Client: The target is a sulfate transporter from Cellulomonas bogoriensis; the sequence may be only one domain of it.
Target sequence: MEEPGAVHLVLAGEIDLAVHDDLTSALEDAARSGRTVDVECSQVTFMDSSGLSALMWLSNVAAEPPVLRGAPQHLRDLLALTGSADAFTLP
Starting binder, the first parent: SNFDKDAYLSAFKKIVENGYEKAPEPFKEILERELPNIEKLYPDKELIKKVEELIEIIDKDEEEAKKLAEEIKNQ

Modelled complex:
């Protein structure tokens, strides 16, 4: 029944400085599990460097590359532009 | 949790480093979206002025735009 070792988060909307504290808090909680963090991203409409920096922080503390599921093209473009795509699993 | 300004700035500088040559769409629009964050997090008038100038000239003067991008990366 349970999928052991995976923590699931959902990001939606504009991921920017206004939500950064809430985002970072959720990522810290997820990372505390010590397991793969799976982030559903299909409803993200915008992300800037503040959102990216939070995801990069997660990639540095997580035991395995976080999964960015359903990443829209603008997020994939941001990861490519910054050379950050290899820090994540992009199904 | 505490916002890491240095991590933010590092991510922004990577955008500047690669954006002129590699941005998949108008680099100017990317910079316009980032400028408010710079103004809020790094109220450094010199950095803000360079970013504003880069936005203004990016479609007008390639040589000067690349020079400004290099200055921003090294700041």
């Amino acid at each position: 029944m349970e999928e052991p070792g995976a923590v699931h988060l959902v990001l939606a909307g504009e991921i920017d400085l206004a939500v950064h504290d809430d985002l970072t808090s959720a990522l810290e909680d997820a990372a505390r599990s010590g397991r793969t963090v799976d982030v559903e991203c299909s409803q993200v409409t915008f992300m800037d460097s503040s959102g990216l920096s939070a995801l990069m922080w997660l990639s540095n503390v997580a035991a395995e590359p976080p999964v960015l599921r359903g990443a829209p093209q603008h997020l994939r473009d941001l990861l490519a532009l910054t050379g950050s795509a290899d820090a994540f699993t992009l199904p | 949790s505490n916002f890491d300004k240095d991590a933010y700035l590092s991510a922004f500088k990577k955008i500047v480093e690669n954006g002129y040559e590699k941005a998949p769409e108008p680099f100017k629009e990317i910079l316009e979206r980032e400028l408010p964050n710079i103004e809020k997090l790094y109220p450094d008038k010199e950095l803000i002025k360079k970013v504003e100038e880069l936005i203004e000239i990016i479609d007008k003067d390639e040589e000067e735009a690349k020079k400004l991008a290099e200055e921003i990366k090294n700041q």
Nobody has made or tested any of these binders: the structures are computed, and every effect on binding is a prediction. The first round pairs F3V, in the binder's N-terminal loop, with E34R, on its second helix. How does the pair fare?

Consultant: It is strongly disfavored by the calculation, so the parent stays. In the parent, the binder's Phe3 packs against target Leu17, His20 and Ser50, while its Glu34 hydrogen-bonds to Ser49, both side chain and backbone. The model finds no reliable placement for the double variant, so its new contacts are unknown. One likely factor is that arginine reverses the charge of the side chain that holds Ser49, though valine's smaller size may also matter.

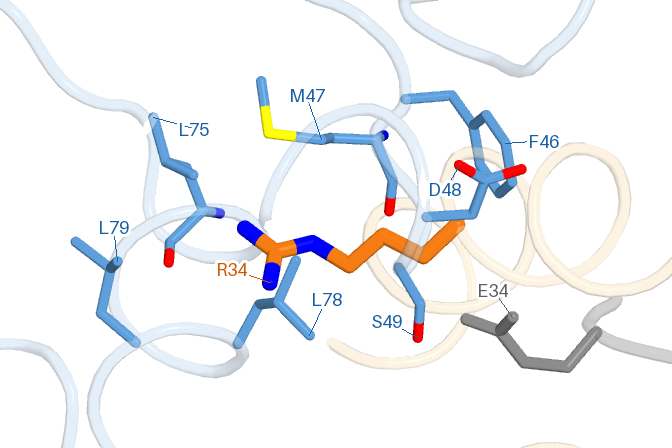
Close-up of E34R, laid onto the earlier design's pose, with the old side chain gray, the new one orange and target residues, including Asp48 and Ser49, blue. Throughout, dashed lines are the polar contacts of just the one model drawn; the text counts only contacts that most of the models share.

Client: The next round tries F3N in the same loop, together with N37R on helix 2.

Consultant: This one is predicted to bind worse, and the parent is kept. Phe3 gives up its aromatic ring for a small polar side chain where the target offers Leu17. Asn37 starts with a hydrogen bond to target Asp48. Arginine's positive charge might look suited to that aspartate, but the variant's pose is too uncertain to show whether they meet. The loss of nonpolar surface at position 3 is a plausible cause, not an isolated one.

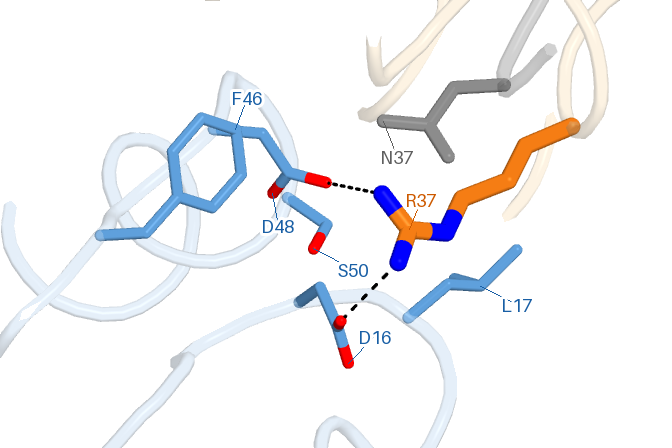
Close-up of N37R with target residues Asp16, Leu17, Phe46, Asp48 and Ser50.

Client: Now helix 1 of the binder: Y8N and N18I.

Consultant: Together they are predicted to be strongly deleterious, and neither is carried forward. Tyr8 lies over target Ser49 and Ser50. Asn18 packs on target Leu81 and its side chain hydrogen-bonds to that residue's backbone. Isoleucine has no polar group in its side chain to replace that bond, and asparagine is much smaller than tyrosine. Either loss could contribute; without a dependable model of the variant, the contacts cannot divide the blame.

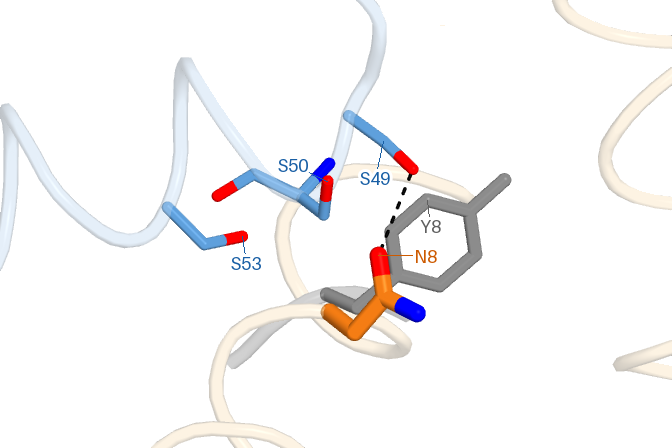
Close-up of Y8N with target residues Ser49, Ser50 and Ser53.

Client: Staying on helix 1, what do A7H and I15W do?

Consultant: The calculation disfavors them heavily, so the parent is unchanged. Ala7 makes only a marginal contact with target Ser53, whereas Ile15 packs among Leu78, Leu81 and Thr82. Both substitutions add a ring and considerable bulk. Crowding is a reasonable inference, but the predicted complex is not defined well enough to confirm it.

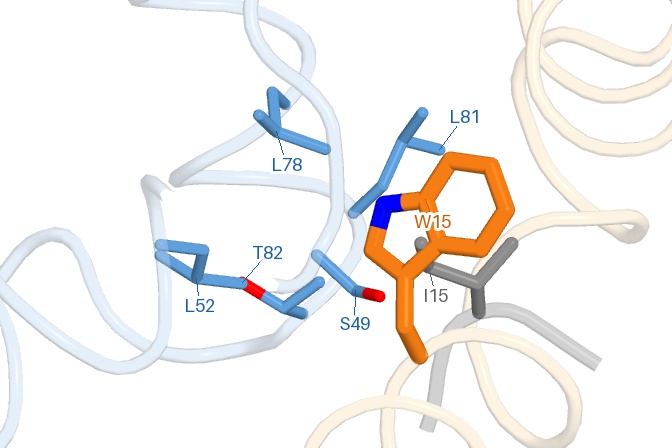
Close-up of I15W with target residues Ser49, Leu52, Leu78, Leu81 and Thr82.

Client: The next round returns to helix 2, with E34N and L41I.

Consultant: The pair is predicted to bind far worse, and the parent stands. Glu34 has its hydrogen bonds to Ser49 to lose; Leu41 packs on target Leu17. Asparagine is shorter than glutamate and uncharged, which may weaken the hold on Ser49. L41I is a milder change, swapping one nonpolar side chain for another, but it was not tested alone. The variant's own contacts remain unresolved.

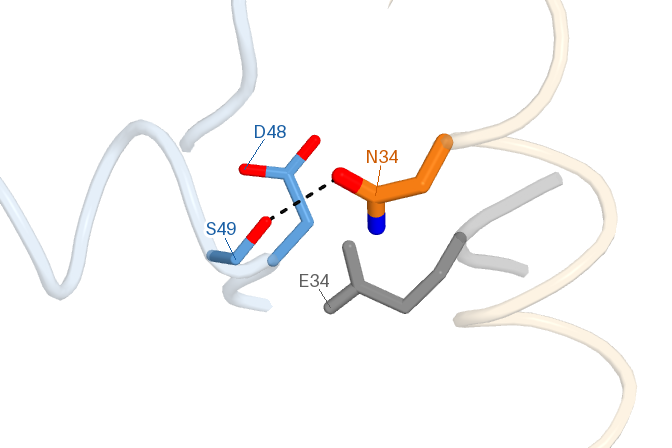
Close-up of E34N with target residues Asp48 and Ser49.

Client: K14I on helix 1 and E32K on helix 2 come next.

Consultant: They are predicted to be beneficial, so this variant becomes the new parent. Residue 14 rests on target Thr82 both before and after; isoleucine offers it a nonpolar surface in place of a charged chain, which may suit the spot. Residue 32 has no steady contact with the target in either form. Elsewhere, the binder's Ala11 now packs on Ser49 and Ser53, and Ile15 reaches Ser49 but leaves Thr82. The hydrogen bonds from Ser1 to target Glu28 and from Asn18 to Leu81 disappear. The gain belongs to the pair, as neither substitution is isolated.

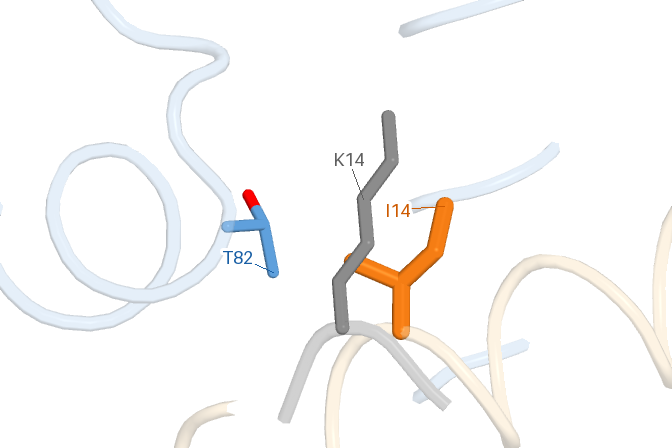
Close-up of K14I with target residue Thr82.

Client: From that parent, the next round tests P26L and E29K, both on helix 2.

Consultant: The result is predicted to be neutral, and the parent is retained. Neither original residue touches the target steadily. In the variant, Leu26 packs on target Asp77 and Lys29 on target Phe46. A nonpolar leucine gains little from an aspartate, which may be why extra contact brings no overall benefit.

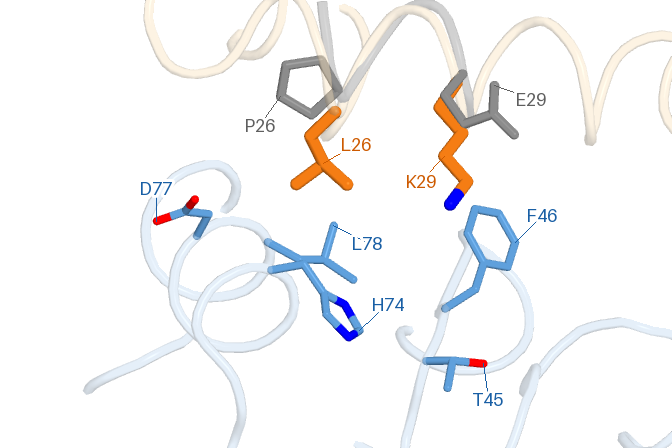
Close-up of P26L and E29K with target residues Thr45, Phe46, His74, Asp77 and Leu78.

Client: What about I30V with E34K, again on helix 2?

Consultant: That combination is strongly disfavored, and the parent remains. Ile30 now packs on target Phe46 and Asp48. Glu34 keeps its hydrogen bonds to Ser49 despite sitting near the like-charged Asp48. Lysine would remove that repulsion, yet the prediction is still poor, suggesting that the glutamate's bonds to Ser49 count for more. Valine's smaller size may add to the loss, and no trustworthy pose emerges to separate the two.

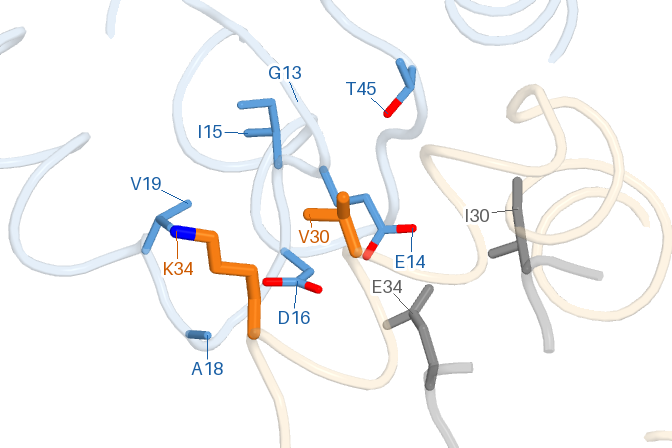
Close-up of E34K and I30V, laid onto the earlier design's pose, with target residues including Glu14, Asp16 and Thr45.

Client: The following round makes two small changes on helix 1: A11S and F12Y.

Consultant: They are predicted to be deleterious, though not drastically, and are left out. Residue 11 packs on target Ser49 and Ser53 as either alanine or serine, and residue 12 only grazes Ser49 in both forms. Ser1 regains its hydrogen bond to Glu28, while Ile15 loses its packing on Leu52. These contacts do not clearly explain the result. Each substitution adds a hydroxyl group, but nothing shows that it finds a partner on the target.

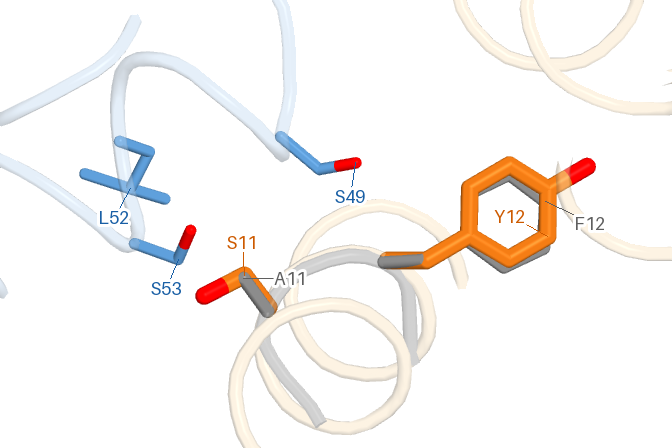
Close-up of A11S and F12Y with target residues Ser49, Leu52 and Ser53.

Client: E29K appears again, this time with F27V.

Consultant: This pair is predicted to bind far better, and it becomes the parent. Lys29 packs on target Phe46, where Glu29 had no steady contact; Val27 makes only slight contact with Leu81, where Phe27 made none that lasted. The lysine makes the same contact in the neutral round with P26L, so it does not account for the difference by itself. Either F27V helps or P26L was holding E29K back. The contacts do not settle which.

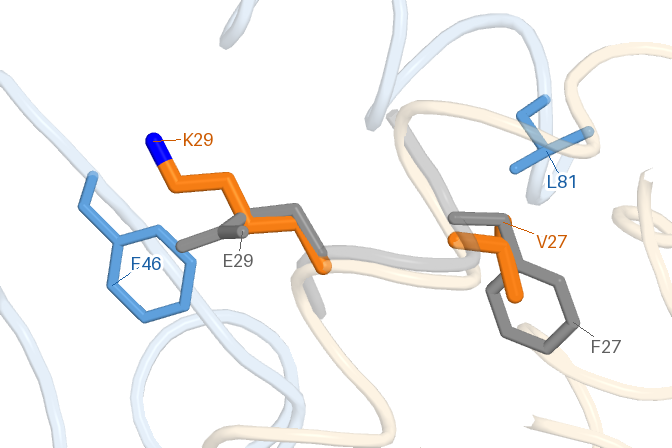
Close-up of E29K and F27V with target residues Phe46 and Leu81.

Client: Next are I15Q on helix 1 and I30V on helix 2.

Consultant: Both are rejected: the calculation rates the pair much worse than the parent. Ile15 packs on target Ser49, Leu52 and Leu78, and Ile30 on Phe46 and Asp48. Glutamine brings a polar group to a site lined partly by leucines, a likely mismatch. I30V also trims a nonpolar contact, so the fault may be shared. The model cannot place the altered binder with confidence.

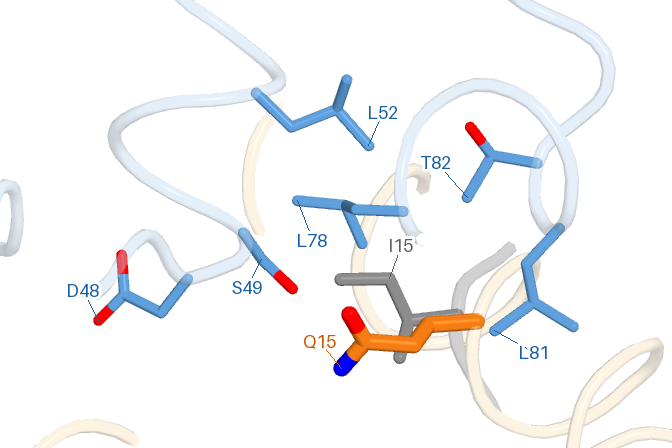
Close-up of I15Q with target residues Asp48, Ser49, Leu52, Leu78, Leu81 and Thr82.

Client: The next round combines F3L in the loop with I30M on helix 2.

Consultant: Here the parent changes, because the pair is predicted to be beneficial. Leu3 keeps the contacts Phe3 had with target Leu17 and His20. Met30 still packs on Phe46 and Asp48 and also reaches Leu78. Methionine's longer nonpolar chain plausibly supplies that extra contact, but the improvement was computed for both substitutions together.

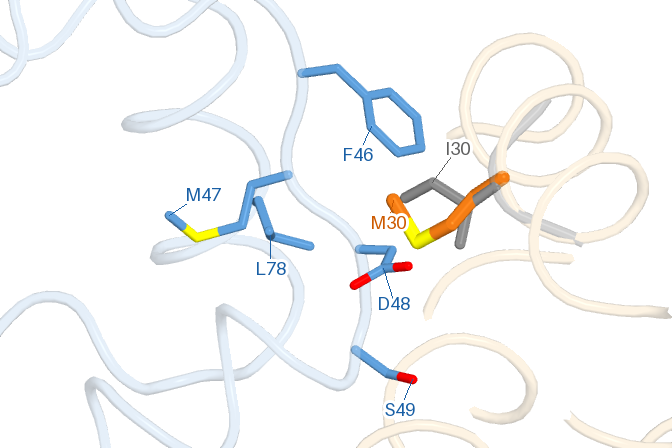
Close-up of I30M with target residues Phe46, Met47, Asp48, Ser49 and Leu78.

Client: And A11Q on helix 1 with E34S on helix 2?

Consultant: Far worse, by prediction, so the parent holds. Ala11 sits against target Ser49 and Ser53, and Glu34 hydrogen-bonds to Ser49. Serine is shorter than glutamate and lacks its charge; glutamine is much larger than alanine. Either mismatch could hurt, and the variant's interface is not resolved.

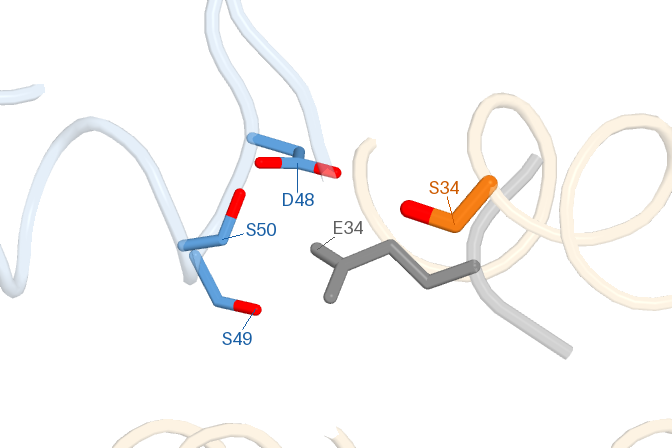
Close-up of E34S with target residues Asp48, Ser49 and Ser50.

Client: The next round places L3R in the loop and E34D on helix 2.

Consultant: They are predicted to be strongly deleterious, and the parent is kept. L3R puts a charge where leucine packs on target Leu17 and His20. E34D preserves the negative charge but shortens the side chain, which may compromise its reach to Ser49. With no firm pose, the cost of each remains unknown.

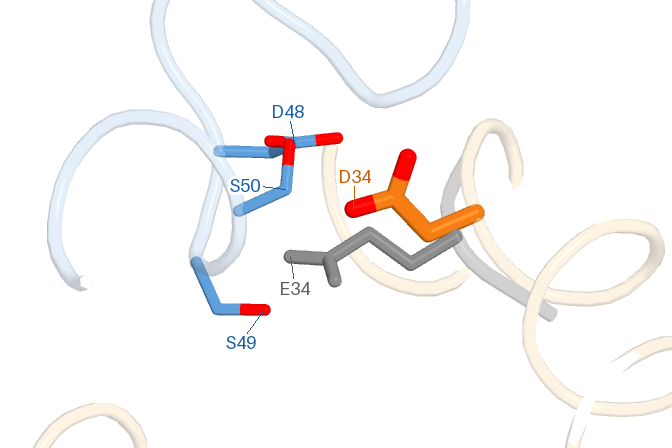
Close-up of E34D, laid onto the earlier design's pose, with target residues Asp48, Ser49 and Ser50.

Client: Two alanines follow on helix 2: R33A and L41A.

Consultant: The calculation disfavors them by a wide margin; the parent stays. Arg33 forms salt bridges with target Glu14 and Asp16 and packs on Phe46. Alanine keeps only a faint touch on Phe46. Leu41 had just a slight contact with Leu17, and Ala41 has none. Losing the positive charge opposite two acids is the likelier main cause, though the round does not isolate it.

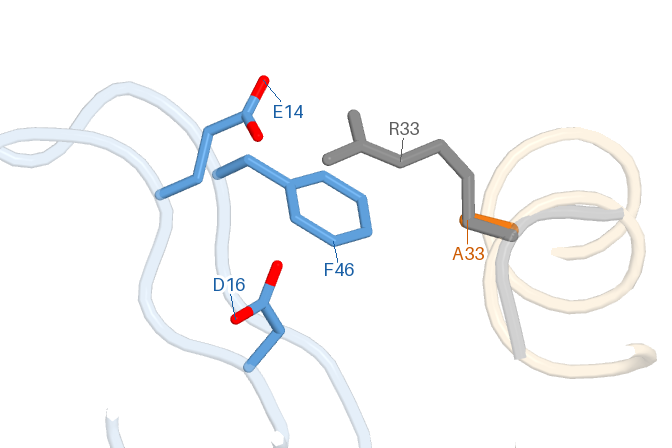
Close-up of R33A with target residues Glu14, Asp16 and Phe46.

Client: What do N2L, in the loop, and K29Q, on helix 2, do?

Consultant: They are predicted to bind far worse and are not adopted. Asn2 only brushes target Asp21, while Lys29 packs on Phe46. Glutamine is shorter than lysine and uncharged, and leucine is nonpolar beside an aspartate. Those modest contacts do not fully explain so large a loss, and the variant's arrangement is uncertain.

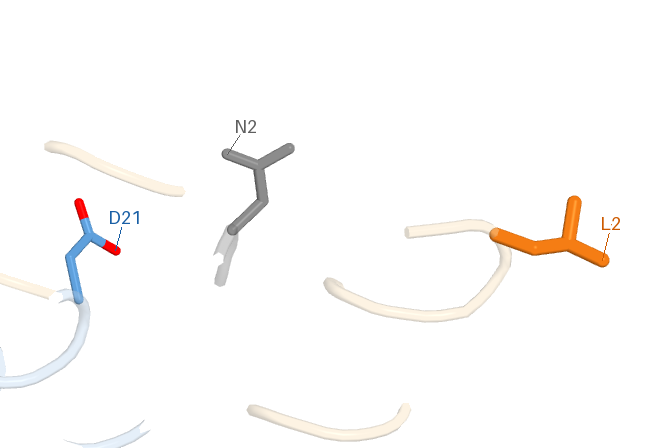
Close-up of N2L, laid onto the earlier design's pose, with target residue Asp21.

Client: The next round joins N18D on helix 1 to R33I on helix 2.

Consultant: Strongly deleterious, according to the prediction, so the parent is unchanged. Asn18 is again hydrogen-bonded to the backbone of target Leu81, and Arg33 holds its salt bridges to Glu14 and Asp16. Isoleucine cannot replace the arginine's charge, a probable contributor. N18D swaps a neutral side chain for a negative one, and its share of the loss cannot be read from an unsettled model.

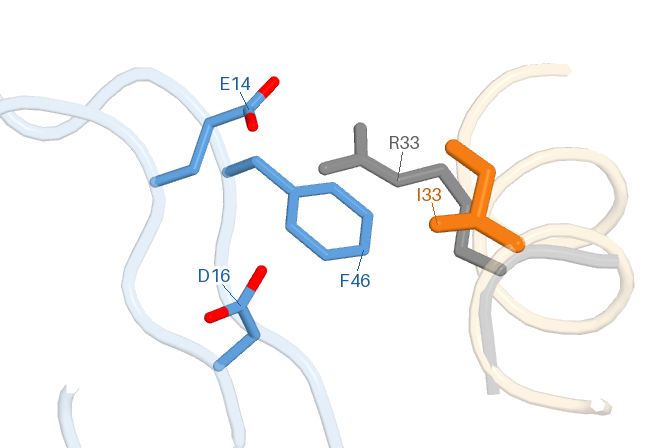
Close-up of R33I, laid onto the earlier design's pose, with target residues Glu14, Asp16 and Phe46.

Client: Then Y8K, tested with F12Y, both on helix 1.

Consultant: The pair is heavily disfavored, and the parent remains. Tyr8 packs on target Ser49 and Ser50; Phe12 barely reaches Ser49. Lysine replaces an aromatic ring with a flexible charged chain, which may pack less well there. No confident arrangement of the variant is available, and F12Y may contribute too.

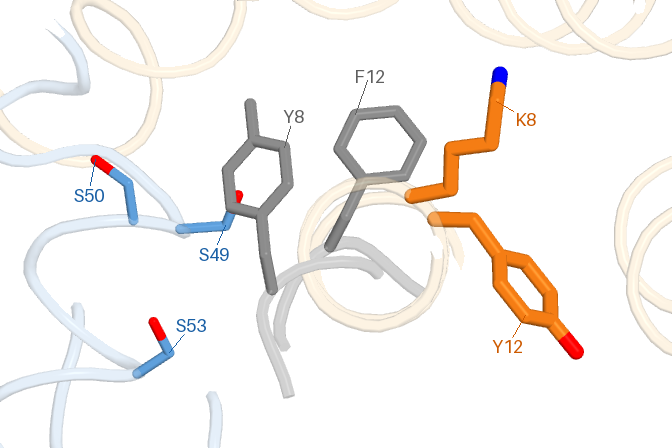
Close-up of Y8K and F12Y, laid onto the earlier design's pose, with target residues Ser49, Ser50 and Ser53.

Client: S1K in the loop and R33M on helix 2?

Consultant: They are predicted to bind far worse, so the parent is retained. Lys1 actually gains a salt bridge with target Glu28 and packs on Ser25. Met33 still packs on Phe46 but loses the salt bridges to Glu14 and Asp16. The new charge pair evidently does not compensate in the calculation, which suggests that the lost ones matter more.

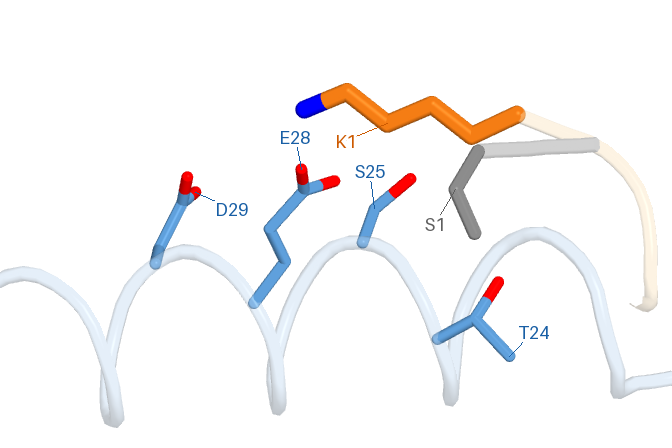
Close-up of S1K with target residues Thr24, Ser25, Glu28 and Asp29.

Client: Which design finishes as the best?

Consultant: The parent carrying F3L, K14I, F27V, E29K, I30M and E32K, which is predicted to bind far better than the starting design.
Final binder: SNLDKDAYLSAFKIIVENGYEKAPEPVKKMLKRELPNIEKLYPDKELIKKVEELIEIIDKDEEEAKKLAEEIKNQ

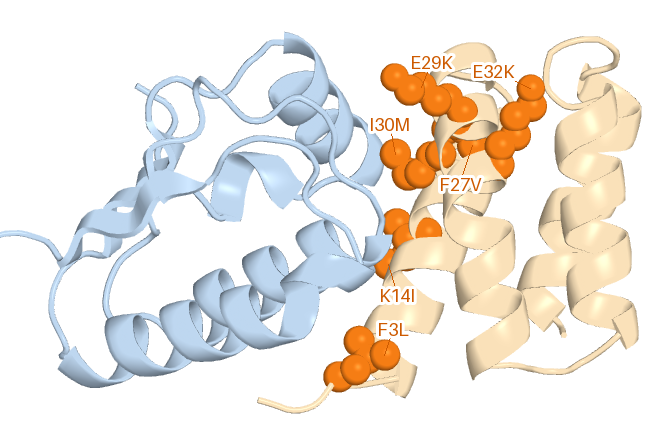
The whole final complex, with the target pale blue, the binder pale orange and the side chains that differ from the start shown as orange spheres.

Client: What, then, does this target want from a binder?

Consultant: The predictions favor keeping Glu34 to hold Ser49: arginine, asparagine, lysine, serine and aspartate all fail there, though always alongside another substitution. They also favor Arg33 facing Glu14 and Asp16. Alanine, isoleucine and methionine each lose in paired rounds, and methionine does so even while keeping its contact with Phe46.

Around these polar anchors, the binder needs well-sized nonpolar side chains. Position 3 accepts phenylalanine or leucine near Leu17 and His20, whereas the rounds with valine, asparagine or arginine lose. Position 15 favors isoleucine over tryptophan or glutamine against Ser49, Leu52 and Leu78. At position 30, methionine beside Phe46, Asp48 and Leu78 appears in a winning pair, and valine in two losing ones. Isoleucine at 14, against Thr82, and lysine at 29, against Phe46, also belong to favored combinations, but their separate contributions are unknown.

Tyr8 over Ser49 and Ser50, small Ala11 beside Ser49 and Ser53, and Asn18 at Leu81 are best left alone on this evidence, with the same caution about paired changes. What to avoid is removing the charge at 33, altering the length or charge at 34, putting polar groups at 3 or 15, and assuming that a new contact at the edge, such as Lys1 with Glu28, will repay a loss at the center.